Target, a UspA domain-containing protein: MTVGLDGSPESAAAARWAADEAELRGASLDLVHAEEWLENPPLPVTTAEERRQWAEAVLRDTADETRRVHPSLKVDTRRVGGLPSLALAHAAEDSDMLVLGSRALGSVRGFLVGSTGAGTVVEAVRPVVLVRSLDRGDNPPDGARDRGPIVVGVDIHQRNEELLAFAFEEASRLRCPLVIIHGWSLPPVLSYAPDLDPGVQQEMAHGITTALDEMISPWHAKYPSLQVESRATIGQPAIQILDAASTAALVVVGRRIRHSAFGTHIGPITHAVMHHAAAPVAVIAHE

Starting binder, a three-helix minibinder: SDRRRAIRRLIIRIIEAIWDDDPDEAIRLLEELLRKYGPDLSPRAIRALRDLLEEIRAARRRQ

Modelled complex:
């Protein structure tokens, strides 16, 4: 497991999440600091040596805390140079995932992914998990990942094997329910033509529900004791996923490695989840 | 009716082509729908389908 550290509270939260996950997986933890360009120094004016010493202290202090909480966990540290988003993506190439922090923009305005975080999501071929600075509600913290289901946003018209494999394995590991959501809508232009045959929507809804169930069936057969719910509902897909994510342990969404005529590397649904889901968000690259 | 079923199936195929990222097929089917079944459609439906056609053509040009 690889964690990007920048000395922020949100990156410390990412390290704690990743340490818990690494212990559950029986994996090692690699704490990585990408040496920033000169644009965000920890102090207004710092020398290269002062920045190096600061970075080493961040890595050491985080590793020491991680080893104290997880005495059996193998923890390594390193600094990497170059453009931060590329350096982080490259550092995680051989890891199960890359874990990064994401800062809250106030209680209702969403989360700042930042240019490094967004760039890393685009560049990484491994899963990228964005961990927030969480507000703890009335519930005591007992391992935040044990509090709810894993929520997966799928698109039945794209390749979903990587998303489903990640989500089913993680739900099985955490022994929590899995909720799989395919939100869909008619093209917006067609919604302005109410005299189009309403049988279109009904016929598509049936076909989509059947296709979603067929997609899930072989995965559920591998994990027969896992509680799985599927939803193929018409409406705003991002809102449906975000509503379900409000109580989720993890939200899993995809991004395409290749551009398409109708989409980009990060589609509007995944972009909304990355910026607005309070739960940790796993972004899974796929073909 | 058979004509209404044909129109519905064309609309479904158009939407599926859009979801499958196949703008050439979507354009072909939209042009077929308007050519063959334009008289069976209201002026609002025709305008919506023409707007969709232009939106897809514009998206293809940005490739």
């Amino acid at each position: 497991m690889t964690v990007g550290l920048d000395g922020s509270p949100e990156s410390a939260a990412a390290a704690r999440w990743a340490a818990d996950e690494a212990e559950l997986r029986g994996a090692s933890l690699d704490l990585v600091h990408a040496e920033e360009w000169l644009e965000n120094p920890p102090l207004p004016v710092t020398t290269a040596e002062e920045r190096r010493q600061w970075a080493e202290a961040v890595l050491r202090d985080t590793a020491d805390e991680t080893r104290r909480v997880h005495p059996s966990l193998k923890v390594d540290t390193r600094r990497v140079g170059g453009l931060p988003s590329l350096a982080l993506a490259h550092a995680a190439e051989d890891s199960d995932m890359l874990v990064l922090g994401s800062r809250a923009l106030g209680s209702v305005r969403g989360f700042l992914v930042g240019s490094t975080g967004a760039g890393t999501v685009v560049e990484a071929v491994r899963p990228v998990v964005l961990v927030r600075s969480l507000d703890r509600g009335d519930n005591p913290p007992d391992g935040a990942r044990d509090r709810g289901p894993i929520v997966v946003g799928v698109d039945i018209h794209q390749r979903n094997e990587e998303l489903l494999a990640f989500a089913f394995e993680e739900a099985s590991r955490l022994r929590c329910p899995l909720v799989i959501i395919h939100g869909w809508s008619l093209p917006p232009v067609l919604s302005y033509a109410p005299d189009l045959d309403p049988g279109v929507q009904q016929e598509m809804a049936h076909g989509i529900t059947t296709a979603l169930d067929e997609m899930i069936s072989p995965w559920h057969a591998k994990y027969p004791s896992l509680q799985v719910e599927s939803r193929a509902t018409i409406g705003q897909p991002a809102i449906q996923i975000l509503d379900a994510a409000s109580t989720a342990a993890l939200v899993v969404v995809g991004r395409r490695i290749r551009h398409s005529a109708f989409g980009t590397h990060i589609g509007p649904i995944t972009h909304a989840v990355m910026h607005h889901a309070a739960a940790p968000v796993a972004v899974i690259a796929h073909e | 009716s058979d004509r209404r079923r044909a129109i519905r199936r064309l609309i479904i195929r158009i939407i599926e082509a859009i979801w499958d990222d196949d703008p050439d097929e979507a354009i072909r089917l939209l042009e077929e729908l308007l050519r063959k079944y334009g008289p069976d459609l209201s002026p609002r439906a025709i305008r919506a389908l023409r707007d969709l056609l232009e939106e897809i053509r514009a998206a293809r040009r940005r490739q």

The site centred on the target's helical stretch from Val189 to Ile208, with His157, Trp184 and a loop around Phe262 alongside. The binder met it mainly through its first helix. Below, residues numbered up to 63 are the binder's, and higher numbers are the target's. All structures and binding effects were computed, and none was measured.

Step 1 changed Arg8 to Tyr, Asp21 to Trp, Arg44 to Leu and Leu52 to Met. Arg8 had formed salt bridges with Asp197 and Glu203, Asp21 had hydrogen-bonded to the Ala261 backbone, Arg44 had grazed Tyr192, and Leu52 had rested on Val189 and Leu190. The predicted affinity trailed that of the starting design, which remained the current lead. No reliable pose emerged, though losing the charge pairing at position 8 was a plausible cost.

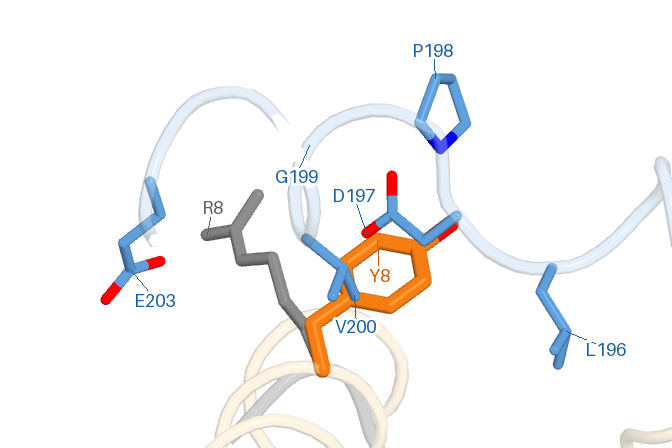
Arg8 to Tyr, overlaid on the earlier pose near Asp197, Val200 and Glu203, with the old side chain gray, the new one orange and target residues blue. These views use one predicted model apiece and draw its polar contacts as dashes; the text follows the consensus of the predictions, so the two can differ.

Step 2 changed Ile12 to Val, Glu16 to Trp and Asp21 to Glu. Ile12 had lain against Val200, Glu203 and Met204, Glu16 had only brushed Met204, and Asp21 had met the Phe262 loop. Checked in silico, the set looked like an upgrade and became the current lead. Val12 kept the same neighbours, Glu21 had no stable partner, and Trp16 spread across Ile156, His157, Met204, Gly207 and Ile208. Covering that largely nonpolar patch with a broad ring probably helped, although the edits came together.

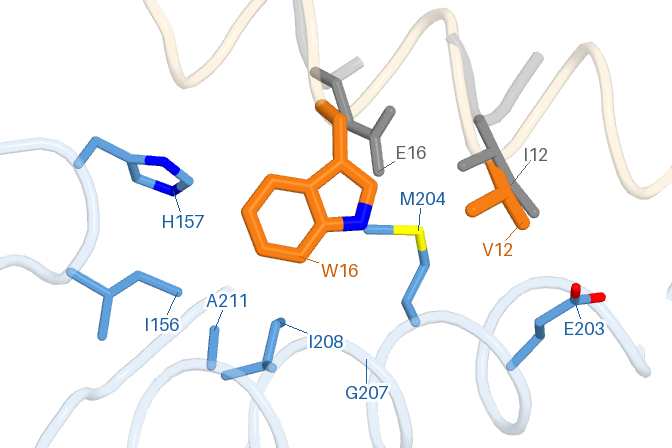
Glu16 to Trp and Ile12 to Val, with Ile156, His157, Glu203, Met204, Gly207 and Ile208.

Step 3 changed Val12 to Ala, Leu49 to Val and Leu52 to Met. Val12 had sat against Val200, Glu203 and Met204, while the third-helix leucines had reached Leu190, Leu49 only faintly. In the model, the edits appeared to compromise binding and were dropped. The pose was uncertain, but alanine may have been too small to fill the space at position 12.

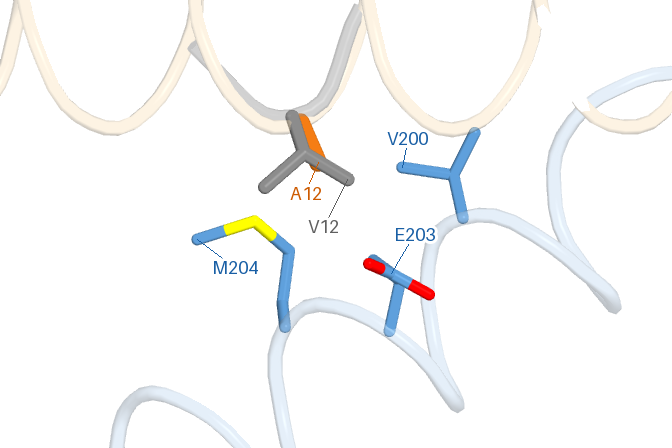
Val12 to Ala beside Val200, Glu203 and Met204.

Step 4 changed Arg8 to Gly, Trp16 to His, Arg44 to Ala and Leu49 to Phe. Arg8 had paired with Asp197, Trp16 had covered the patch around Ile208, and the others had skimmed Tyr192 and Leu190, respectively. The predicted affinity fell far short of the current lead's, and the set was discarded. No dependable placement was found. Glycine tends to loosen helices and histidine offers a smaller, more polar ring, so either could have contributed.

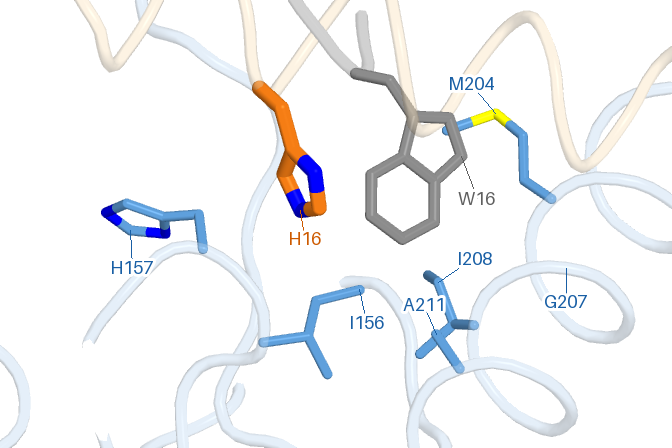
Trp16 to His near Ile156, His157, Met204 and Ile208.

Step 5 changed Arg3 to Lys, Ile11 to Thr and Trp19 to Met. Arg3 had made no lasting contact, Ile11 had touched Leu196 and Val200, and Trp19 had touched His157, Trp184, Met204 and Ile208. Computationally this looked like an improvement, and it became the current lead. Lys3 stayed free, Thr11 lost Leu196, and Met19 lost Ile208. The contacts did not explain the gain.

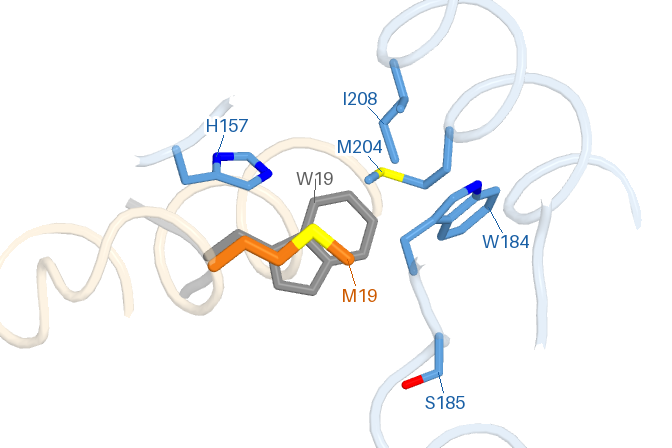
Trp19 to Met among His157, Trp184, Met204 and Ile208.

Step 6 changed Thr11 back to Ile, Met19 to Gln, Asp20 to Ser and Glu31 to Arg. Thr11 had touched Val200, Met19 had lain against His157, Trp184 and Met204, Asp20 had hydrogen-bonded to His157, and Glu31 had lacked a partner. The edits appeared to boost modelled binding, and all were kept. Ile11 regained Leu196, Gln19 hydrogen-bonded to His157 and the Ser185 backbone, and Ser20 also bonded to His157. Arg31 stayed clear of the target, and a backbone bond from Ser42 to Asp195 disappeared. Restored nonpolar contact and a better polar match around His157 could both have helped.

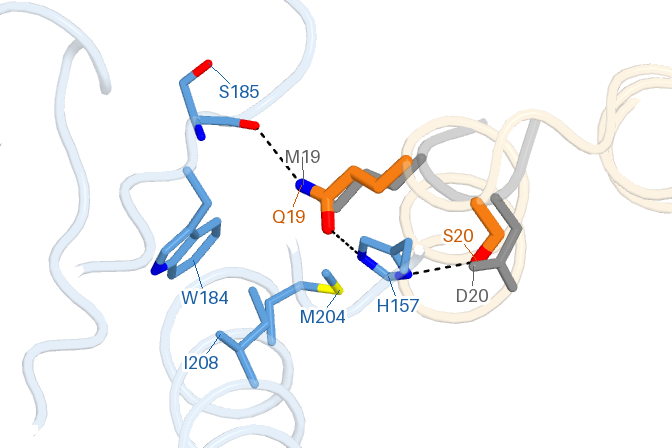
Met19 to Gln and Asp20 to Ser near His157, Trp184 and Ser185.

Step 7 changed Ile15 to Thr, Leu41 to Met and Ile56 to Ser. Ile15 had nestled against Pro187, Leu190 and Met204, Leu41 had grazed Leu196, and Ile56 no longer had a steady partner. The computed affinity trailed that of the current lead, which stood. Thr15 lost Leu190, and neither other residue engaged the target. A smaller, polar side chain probably suited this greasy spot less well.

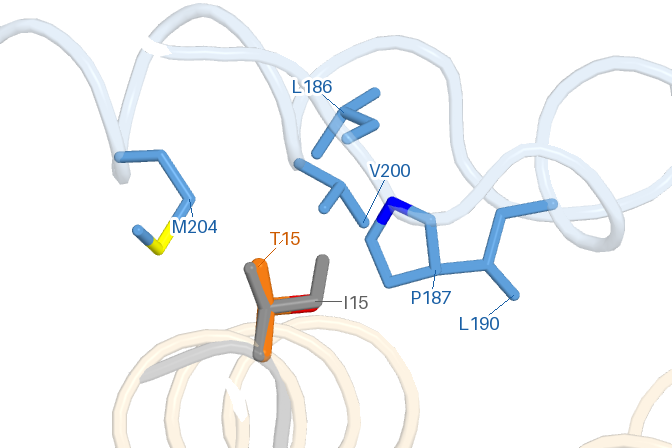
Ile15 to Thr beside Pro187, Leu190 and Met204.

Step 8 changed Arg8 to Val, Ile11 to Trp and Gln19 to Leu. Arg8 had lain along Gly199 and Val200, Ile11 had touched Leu196 and Val200, and Gln19 had bonded to His157 and Ser185. In silico this looked like a large downgrade and was set aside. Val8 met Asp197 and Val200, and Trp11 additionally reached Leu190 and Ala193. However, Leu19 could not make glutamine's hydrogen bonds, Arg44 lost its bond to the Tyr192 backbone, and Ala45 left Leu196. The bulky tryptophan may have nudged the third helix away.

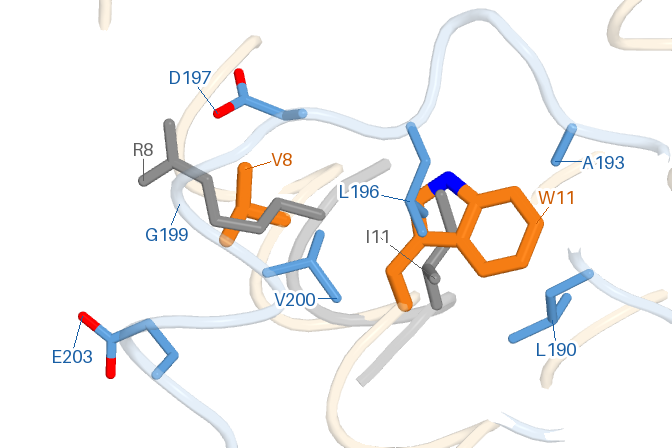
Arg8 to Val and Ile11 to Trp, with Leu190, Ala193, Leu196, Asp197 and Val200.

Step 9 changed Arg4 to Ser, Arg8 to Gly, Gln19 to Met and Asp51 to Tyr. Arg4 had been free, Arg8 had touched Gly199 and Val200, Gln19 had held its hydrogen bonds, and Asp51 had brushed Val189. The edits appeared to compromise predicted binding severely and were rejected. The model settled on no trustworthy pose. Methionine had been tolerated at position 19 earlier, so the glycine in the first helix was perhaps the likelier cause.

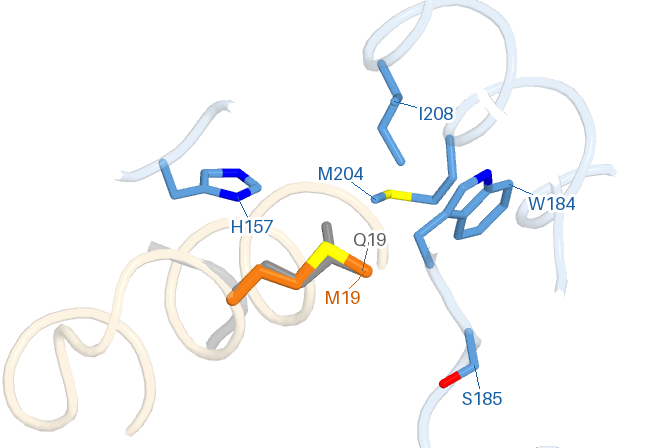
Gln19 to Met near His157, Trp184 and Ser185.

Step 10 changed only Trp16 to Leu, replacing the ring that spanned Ile156, His157, Met204, Gly207 and Ile208. The predicted affinity lay far below the current lead's, so tryptophan stayed. Leu16 reached only Met204, and a regained backbone bond from Ser42 to Asp195 did not compensate. This isolated edit suggested that the patch needed a broad side chain, and that being hydrophobic was not enough.

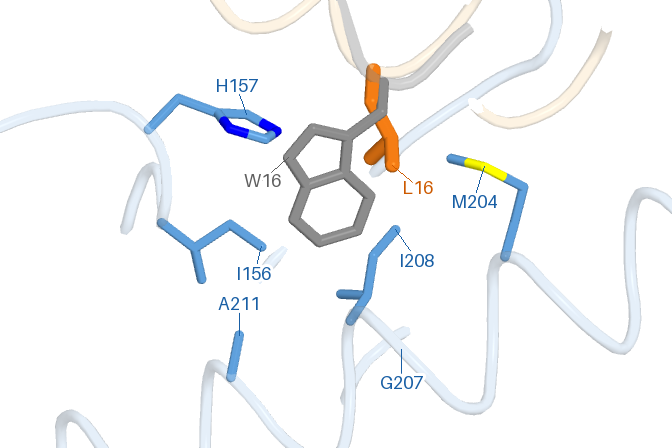
Trp16 to Leu, with Ile156, His157, Met204, Gly207 and Ile208.

Step 11 changed Arg8 to Tyr, Val12 to Tyr and Arg44 to Ile. Arg8 and Val12 had both touched Val200, and Arg44 had bonded to the Tyr192 backbone. Checked by computation, the variant looked much weaker and was abandoned. No convincing pose resulted. Tyrosines on adjacent helical turns may have crowded the facing target helix.

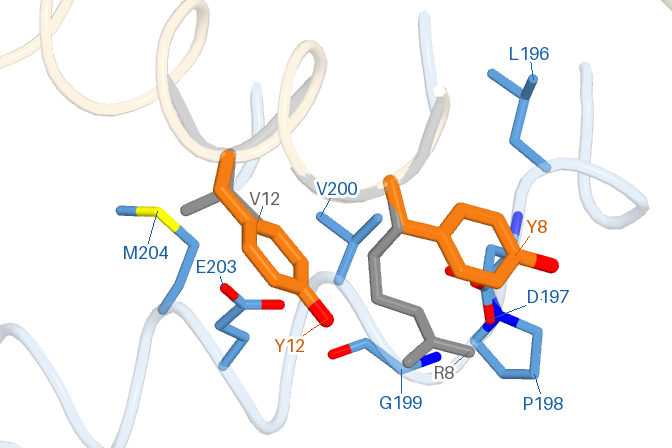
Val12 to Tyr and Arg8 to Tyr, overlaid on the earlier pose near Val200, Glu203 and Met204.

Step 12 changed Ile15 to Gln, Gln19 to Glu, Arg44 to Glu and Glu55 to Arg. Ile15 had touched Pro187, Leu190 and Met204, Gln19 and Arg44 had supplied hydrogen bonds, and Glu55 had skimmed Val189. The edits appeared to weaken modelled binding greatly and were not kept. The binder shifted: Gln15 lost Leu190, both glutamates lacked the former hydrogen bonds, and Arg55 found no partner. Ser42, Ala45 and Leu52 also lost contacts. Polarity at position 15 and the removal of hydrogen-bond donors were both plausible causes.

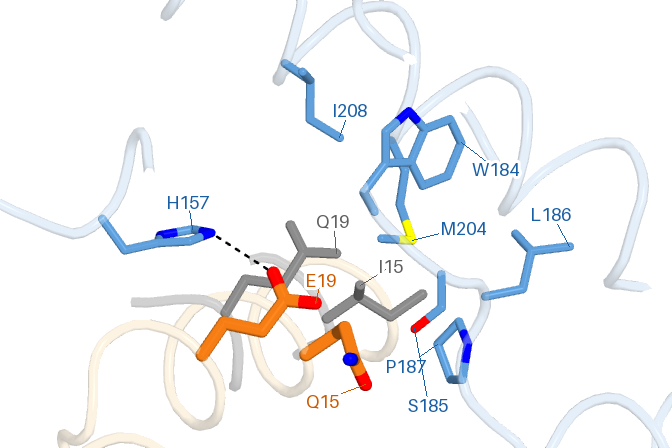
Ile15 to Gln and Gln19 to Glu near His157, Ser185, Pro187 and Met204.

Step 13 changed Leu10 to Met, at a first-helix position with no lasting target contact. The predicted affinity exceeded that of the current lead, and the edit was adopted. Met10 did not engage the target either, so the contacts left this gain unexplained.

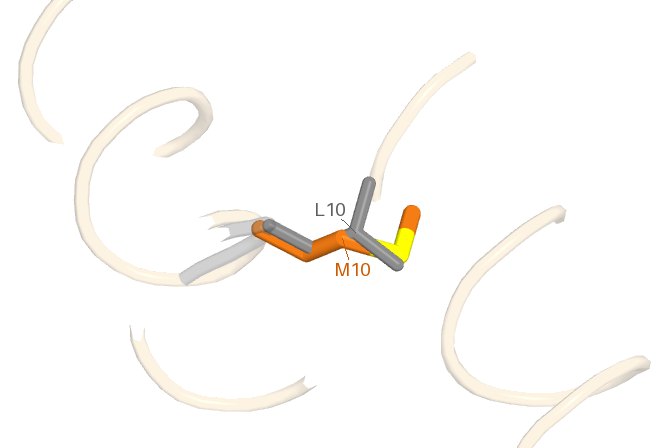
Leu10 to Met, with no target residue close enough to be drawn.

Step 14 changed Glu21 to Asp, Leu52 to Phe and Glu55 to Asp. Glu21 had by now formed a salt bridge with Arg256, Leu52 had rested on Pro187 and Val189, and Glu55 had grazed Val189. In silico this looked like a downgrade, and the current lead held. Phe52 kept the same neighbours, Asp55 had none, and Asp21 only brushed Arg256. Aspartate was probably too short to sustain the bridge.

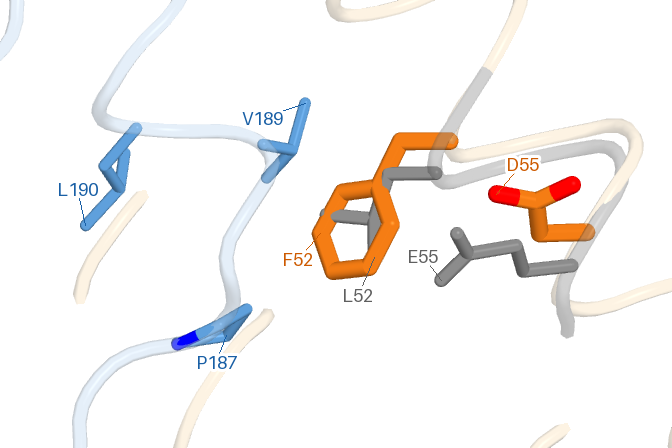
Leu52 to Phe and Glu55 to Asp beside Pro187, Val189 and Leu190.

Step 15 changed Arg8 to Pro, Ile18 to Val and Leu49 to Ile. Arg8 had paired with Glu203, Ile18 had skimmed Pro187, and Leu49 had touched Leu196. The edits appeared to cut predicted binding sharply and were dropped. The pose could not be resolved, but proline would remove the salt bridge and probably distort the first helix.

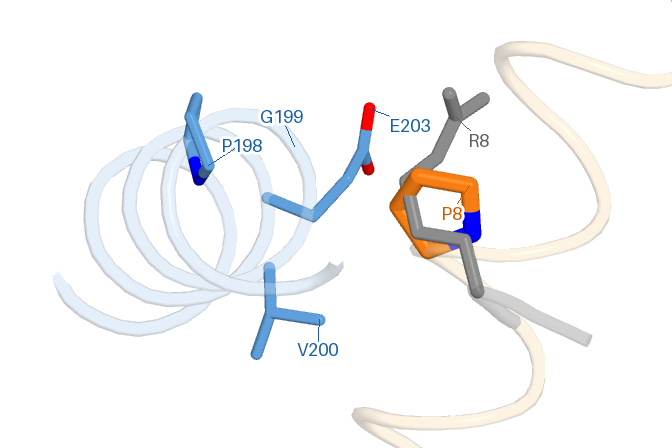
Arg8 to Pro near Gly199, Val200 and Glu203.

The best design came from step 13 and was predicted to bind far better than the start, with a confidently modelled interface. It carried Lys3, Met10, Val12, Trp16, Gln19, Ser20, Glu21 and Arg31.

Final binder: SDKRRAIRRMIVRIIWAIQSEDPDEAIRLLRELLRKYGPDLSPRAIRALRDLLEEIRAARRRQ

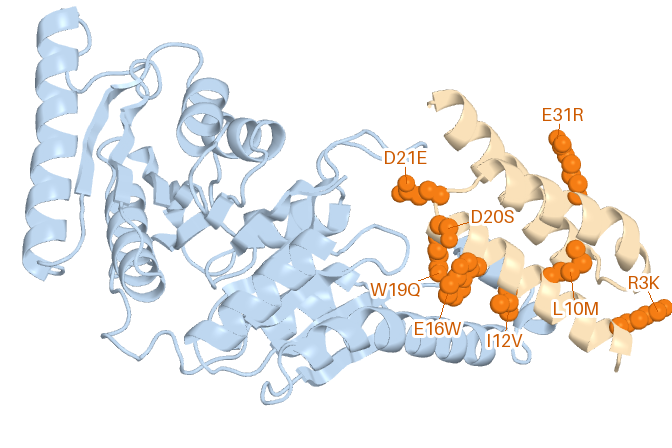
The final complex, with the target pale blue, the binder pale orange and side chains that differ from the start as orange spheres.

For this target, the predictions favored a first helix with a nonpolar centre and polar edges. The best-supported feature was a broad aromatic at position 16, covering the patch from Ile156 to Ile208. Branched aliphatic residues suited positions 11, 12 and 15, facing Leu190, Leu196, Val200 and Met204. At the edges, the predictions favored Arg8 near Asp197 and Glu203, neutral hydrogen-bonding residues at 19 and 20 for His157 and Ser185, and a glutamate at 21 long enough to reach Arg256. Ser42 bonded to Asp195, while Ala45, Ala48, Leu49 and Leu52 added nonpolar support from the third helix.

The predictions argued against shrinking Trp16, making position 15 polar, putting large aromatics at 11 or 12, and replacing Arg8, particularly with glycine or proline. Only the first of these was tested alone, so the rest remained inferences from combined edits.